Interviewer: The target is a DUF2250 domain-containing protein from Thermodesulfobacterium, with this sequence: MSKTSLPWEKLDHKDWEILKDLYKDGADCAKFIARRFGWDLKETIEKLKKLEKEKFLKRVKGRFAIIRGKLKHMNHTYYEVTREVKLYFRRSKYSFKRS

The starting binder is this nanobody: QVQLQESGGGLVQAGGSLTLSCAVSGLTSSIDTMGWFRQAPGKEREFVAAISWSDGSTYYTDSVKGRFTISRDNAKNTVFLQMNSLKPEDTAVYYCAAGPVPFEPFVRRRNVYAYWGQGTQVTVSS

Predicted complex (target, then binder):
Amino acid sequence: MSKTSLPWEKLDHKDWEILKDLYKDGADCAKFIARRFGWDLKETIEKLKKLEKEKFLKRVKGRFAIIRGKLKHMNHTYYEVTREVKLYFRRSKYSFKRS
Amino acid sequence: QVQLQESGGGLVQAGGSLTLSCAVSGLTSSIDTMGWFRQAPGKEREFVAAISWSDGSTYYTDSVKGRFTISRDNAKNTVFLQMNSLKPEDTAVYYCAAGPVPFEPFVRRRNVYAYWGQGTQVTVSS
């Protein structure tokens, strides 16, 4: 059922900002995403939950993780882009400054 | 802060041409796509054209293909909409928009654009 076509057409501009940010710089949590973009925290939490439910994001597991180059004790829910999102960005003209 | 300012609207006879301009300031690396939308009285704002900042790829709604051309001038941070063979049904307020959406194929939806200009009126008389 969840083959290759995620519901990309349902995403708004904030959803796209989240996906690009997490694809570029790696996993993060609602608190830091909201702070970085100047968004309401409650709205950001709800967007991350929606993006997870729709298979754009998945939760990072474990008691510790490297988050944006720093070792962190997992005291927040951290999200990362799914494999399907990574493949989409790599396949599209969005070659996000990997070089 | 991203800011968009349209210009170039006006009154023109059917069959005529106009060029709209959108001056962009405060452009950030998160903006990948610029678009033009239009809204006729009593109608929903609709997609007209879009262009990618990175490679210049373009999209058009079917009713303007072959007549309208979207382009950009990176030196002036300006996006243009060249409108030829204008028809009375092209009468609308035209809005410039900018968003973080990657080009292809999602650019026709209003909700993927974060920033909007105030609009410029185009009136095509018969």

Where do they meet?

Designer: On a mostly helical surface. The binder's CDR3 loop lies against target W8, E9, H13, W16, E17, K20, Y88 and Y94, while CDR1 makes polar contacts with target E17 and K20. Numbering runs sequentially along each chain, not by an antibody scheme. All the structures and outcomes here are computed predictions, untested by experiment.

Interviewer: The first step mutates the binder's CDR3. Is A114V an upgrade or a downgrade for binding?

Designer: A large predicted downgrade. Alanine rests against target H13, and with valine the binder has no reliable placement. The space probably suits only a small side chain.

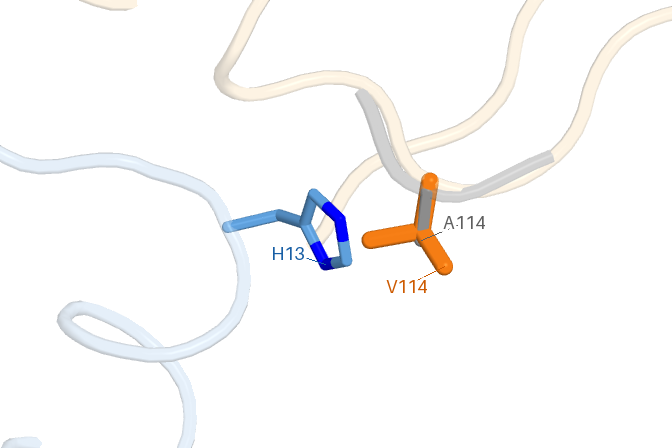
A114V laid onto the earlier pose beside target H13, with the old side chain gray, the new one orange and the target blue. Only one of the repeated predictions is pictured each time, with dashes for its possible hydrogen bonds; the description keeps to bonds found in a majority of the models.

Interviewer: Does Y113Q, next door, damage the interface?

Designer: Yes, binding is predicted to suffer badly. The tyrosine only grazes target H13, yet glutamine leaves no convincing complex. So slight a contact doesn't explain the loss.

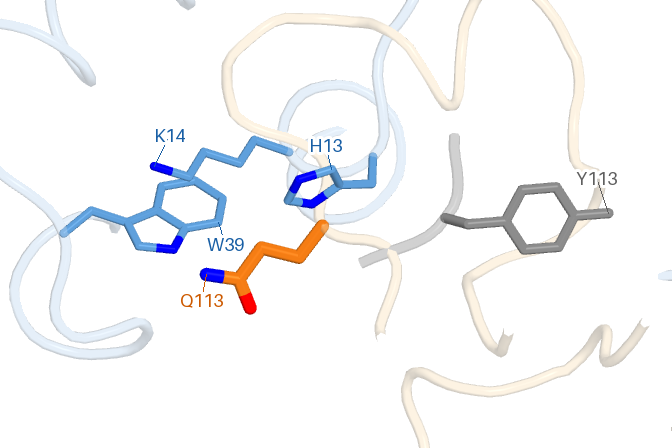
Y113Q laid onto the earlier pose, with target H13, K14 and W39.

Interviewer: If the current lead acquires A114I, which way does binding move?

Designer: Sharply downward, in the prediction. Alanine's fit against target H13 again gives way to an uncertain placement. Two larger, branched residues failing alike suggests crowding.

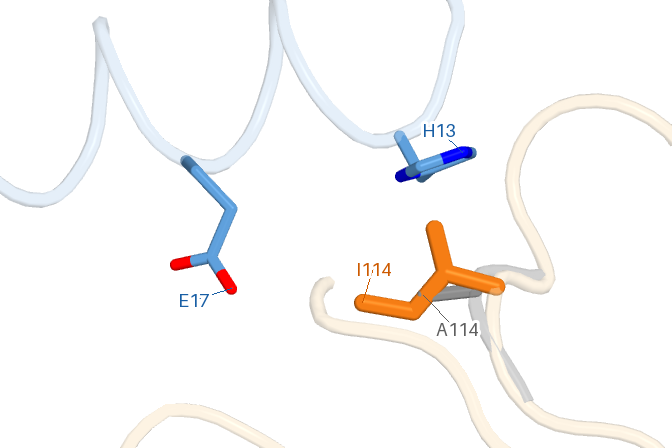
A114I laid onto the earlier pose, with target H13 and E17.

Interviewer: How does P102L alter recognition of the target?

Designer: Predicted recognition worsens greatly. This CDR3 proline nestles against target W16 and Y94, and no dependable complex emerges with leucine. Both are hydrophobic, so proline's compact ring or backbone restraint probably matters.

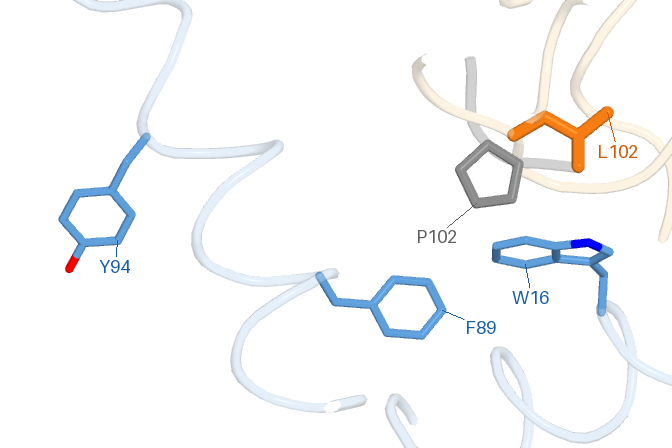
P102L with target W16, F89 and Y94.

Interviewer: Is the neighbouring V101A an upgrade or a downgrade?

Designer: Neither; it is modelled as a sideways move. Alanine touches target W16 as valine does, so the extra methyl groups seem dispensable. The starting design remains the current lead.

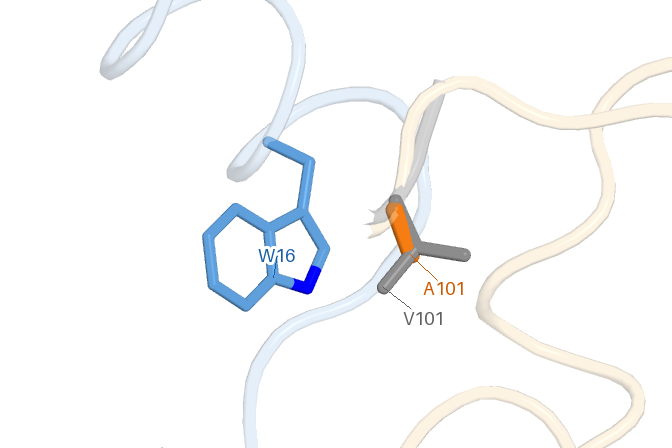
V101A with target W16.

Interviewer: Can you tell me whether R109Y damages the interface?

Designer: It is predicted to benefit binding, and is carried forward. This CDR3 position loses a hydrogen bond to the backbone of target E9 but still leans against that residue. Elsewhere, target K97 gains a hydrogen bond with the backbone of binder I31 and a salt bridge with binder D32. Binder N111 bonds to the backbone of target L11, while binder P102 slips off target W16. The benefit may come from this wider resettling.

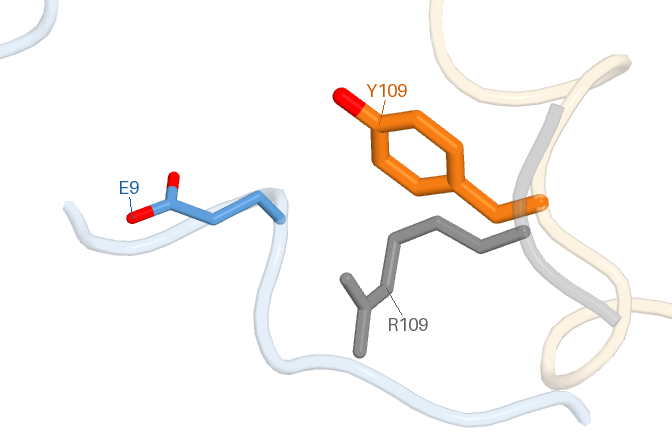
R109Y with target E9.

Interviewer: Suppose the current lead acquires I31T in CDR1. Where does binding go?

Designer: Probably nowhere; the prediction stays flat, and isoleucine stays. Threonine makes no lasting contact, and both links to target K97 disappear. Binder S29 takes over from S30 in bonding to target K20, and both serines gain hydrogen bonds to target E17, which may compensate.

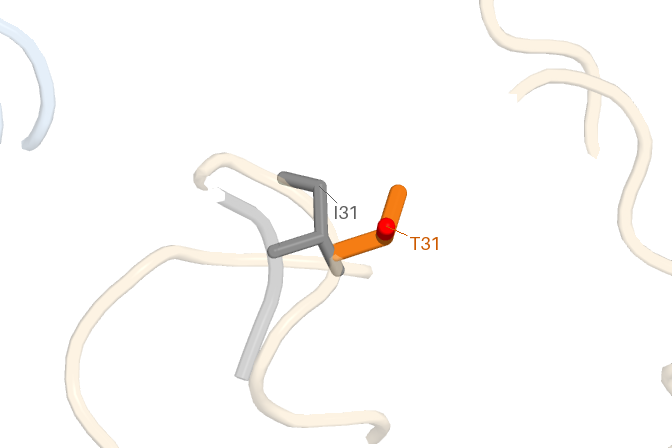
I31T, with no target residue close enough to draw.

Interviewer: What does V112H do to recognition?

Designer: It is predicted to become much worse. This CDR3 valine sits against target W16, and with histidine the binder finds no settled position. A larger, more polar ring probably fits poorly beside the tryptophan.

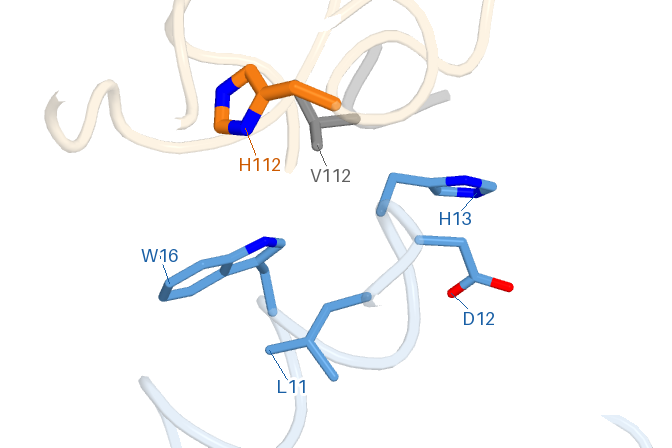
V112H with target L11, D12, H13 and W16.

Interviewer: And N111F beside it: upgrade or downgrade?

Designer: A predicted downgrade. The backbone-to-backbone hydrogen bond with target H13 survives, but phenylalanine has no amide to bond with the backbone of target L11. CDR1's links to target K97 also go, so the cost may not be purely local.

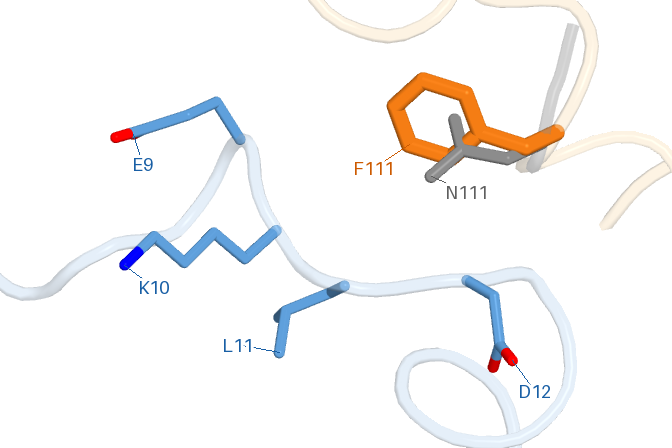
N111F with target E9, K10, L11 and D12.

Interviewer: Does S54R, in CDR2, harm the interface?

Designer: No, binding is expected to improve, and the mutation joins R109Y in the current lead. Serine hardly reaches target K97. Arginine lies against target F96 and hydrogen-bonds to its backbone, while its own backbone bonds to target S99. Reaching along the target's tail apparently outweighs both the like charge of nearby target R98 and the loss of CDR1's links to target K97.

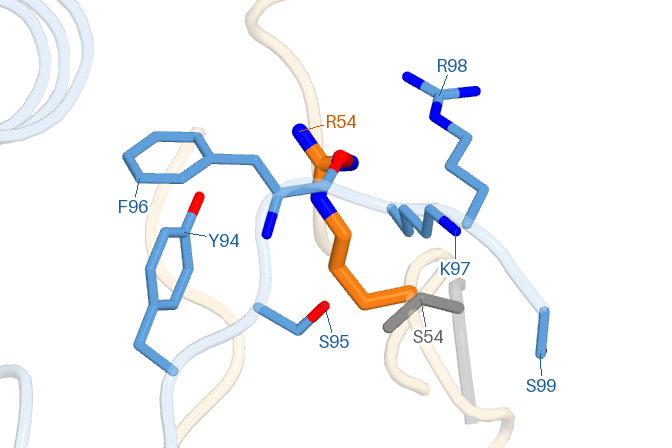
S54R with target residues Y94 through S99.

Interviewer: Back in CDR3, which direction would binding take with P100L?

Designer: Steeply downward, by prediction. Proline fits against target H13, E17 and K20, and its backbone hydrogen-bonds to that lysine. The leucine variant cannot be placed reliably, perhaps because it is too bulky or loosens the loop.

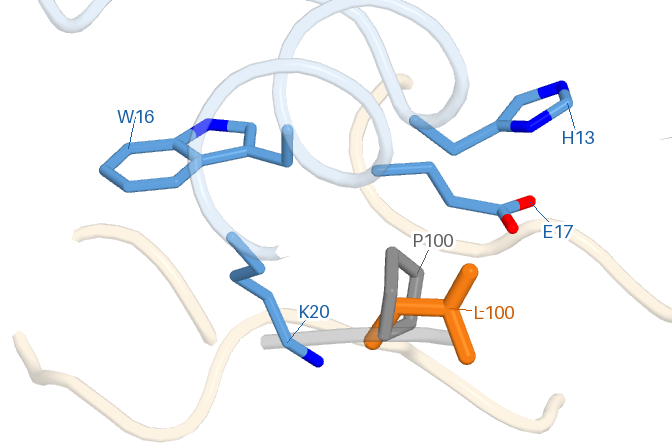
P100L with target H13, W16, E17 and K20.

Interviewer: How does F106W, further along the loop, change recognition?

Designer: Predicted recognition improves, and the mutation is kept. Tryptophan retains phenylalanine's contacts with target W8, E9, W16 and Y88 and adds a hydrogen bond to Y88. Binder F103 also gains contact with target S92. A broad ring with a hydrogen-bond donor seems well suited to this aromatic patch.

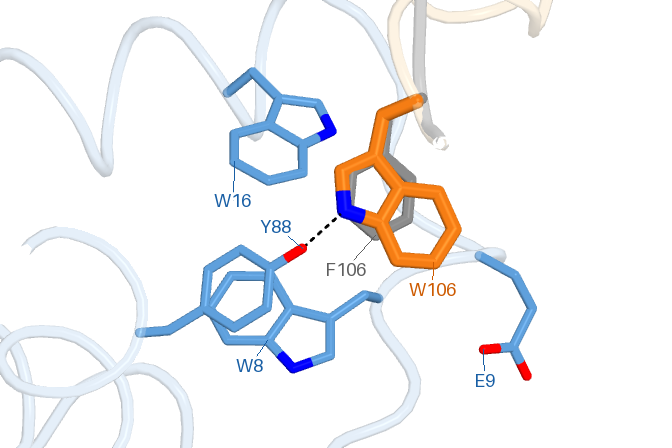
F106W with target W8, E9, W16 and Y88.

Interviewer: Is Y109F an upgrade or a downgrade?

Designer: Neither, in the prediction. Both rings rest on target E9, suggesting that the hydroxyl adds little. Binder F103 loses contact with target F89 at no clear cost. The current lead keeps tyrosine.

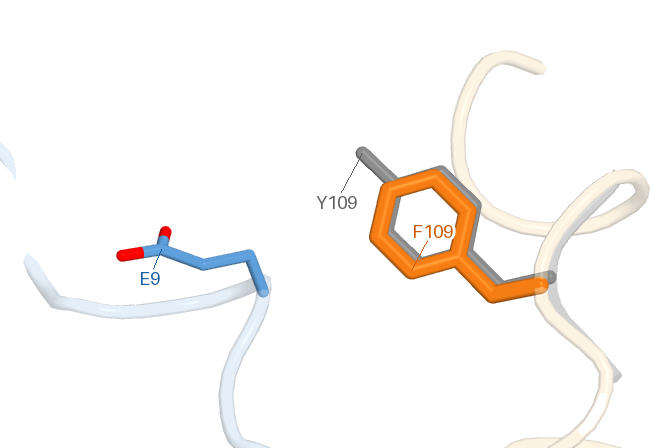
Y109F with target E9.

Interviewer: Would W106T damage the interface?

Designer: Yes, modelled binding suffers. Threonine still touches target W16 and hydrogen-bonds to target Y88, but loses the packing against W8, E9 and Y88. A new bond from the backbone of binder S29 to target R98 doesn't make up for it. Position 106 appears to need the ring's broad surface, even with the hydrogen bond intact.

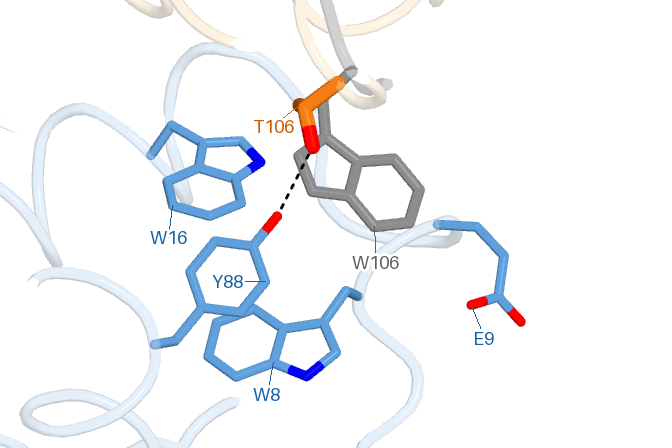
W106T with target W8, E9, W16 and Y88.

Interviewer: If CDR1 acquires D32Y, where does binding move?

Designer: Far downward, according to the prediction. Aspartate forms a salt bridge with target K20 and a hydrogen bond with target Y94. Tyrosine gives up both and merely lies against the lysine, which suggests that the charge pairing is important.

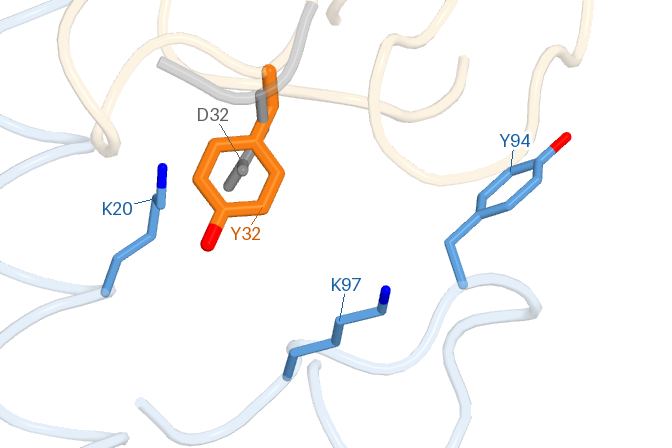
D32Y with target K20, Y94 and K97.

Interviewer: How does Y113I affect recognition?

Designer: Predicted recognition deteriorates severely. Tyrosine's glancing contact with target H13 gives way to no credible complex, as with glutamine. Since polar and aliphatic replacements both fail, the tyrosine may support the shape of CDR3 itself.

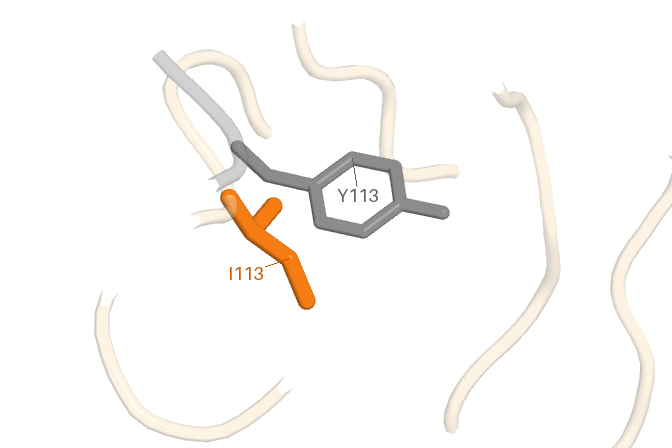
Y113I, with no target residue close enough to draw.

Interviewer: Is E104Y, also in CDR3, an upgrade or a downgrade?

Designer: A predicted upgrade, and it enters the current lead. Either residue only brushes target Y88, so direct contact doesn't explain the gain. Binder P102 now meets target W16 and K20, so the loop may be better seated.

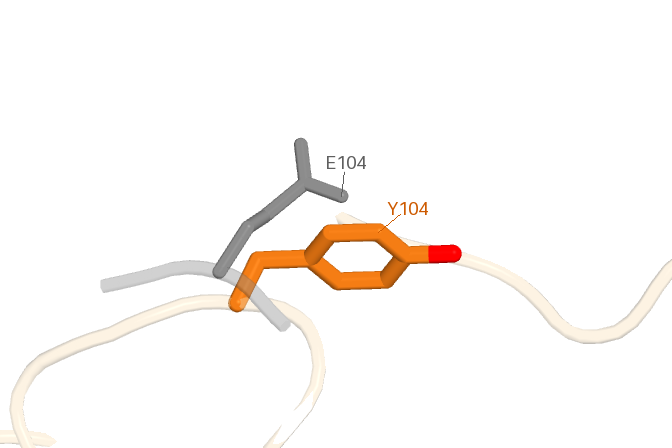
E104Y, with no target residue close enough to draw.

Interviewer: Does the adjacent F103V hurt the interface?

Designer: Yes, binding is expected to weaken. Phenylalanine spans target W16, Y88, F89, S92 and Y94, whereas valine reaches only Y88. Binder P102 also loses touch with target K20. Valine seems too small to cover this largely aromatic surface.

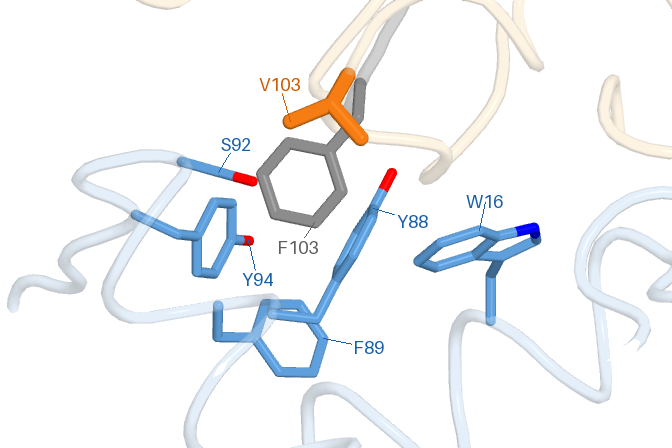
F103V with target W16, Y88, F89, S92 and Y94.

Interviewer: Which design comes out best overall?

Designer: S54R/E104Y/F106W/R109Y, which is predicted to bind far better than the start and has a confidently modelled interface. Its sequence is: QVQLQESGGGLVQAGGSLTLSCAVSGLTSSIDTMGWFRQAPGKEREFVAAISWRDGSTYYTDSVKGRFTISRDNAKNTVFLQMNSLKPEDTAVYYCAAGPVPFYPWVRYRNVYAYWGQGTQVTVSS

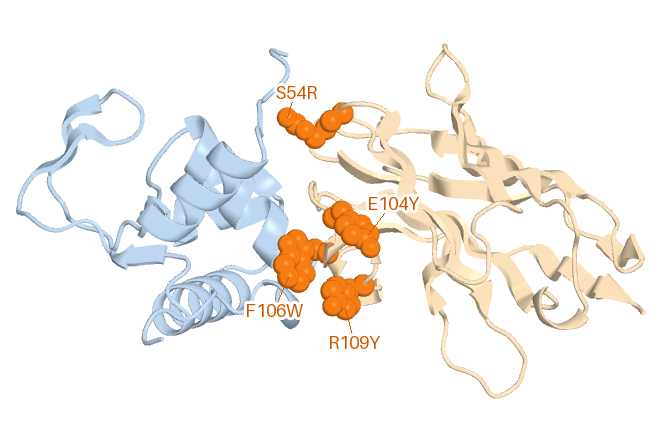
The whole final complex, with the target pale blue, the binder pale orange and the side chains of S54R/E104Y/F106W/R109Y as orange spheres.

Interviewer: So what does this target want from a binder?

Designer: The predictions favor a CDR3 that covers the aromatic surface around target W16 and Y88, with phenylalanine at binder position 103 and tryptophan at 106. Around them, they favor prolines at 100 and 102, valine at 112, and a small alanine at 114 against target H13. The polar anchors are binder D32, paired with target K20, and binder N111, beside target D12 and H13. Binder S30 also bonds to target E17 and K20, though no step varies it.

At the edges, they favor an aromatic ring at binder position 109, tyrosine at 104 and arginine at 54. That arginine rests on target Y94 in the final complex, so its contacts with the tail look changeable. Binder positions 31 and 101 tolerate the smaller residues tried.

The predictions argue against adding bulk at binder position 114, putting a ring at 111 or 112, shrinking 103 or 106, swapping either anchoring proline for leucine, or trading the charge at 32 for tyrosine. They also favor keeping binder Y113, however little of the target it touches.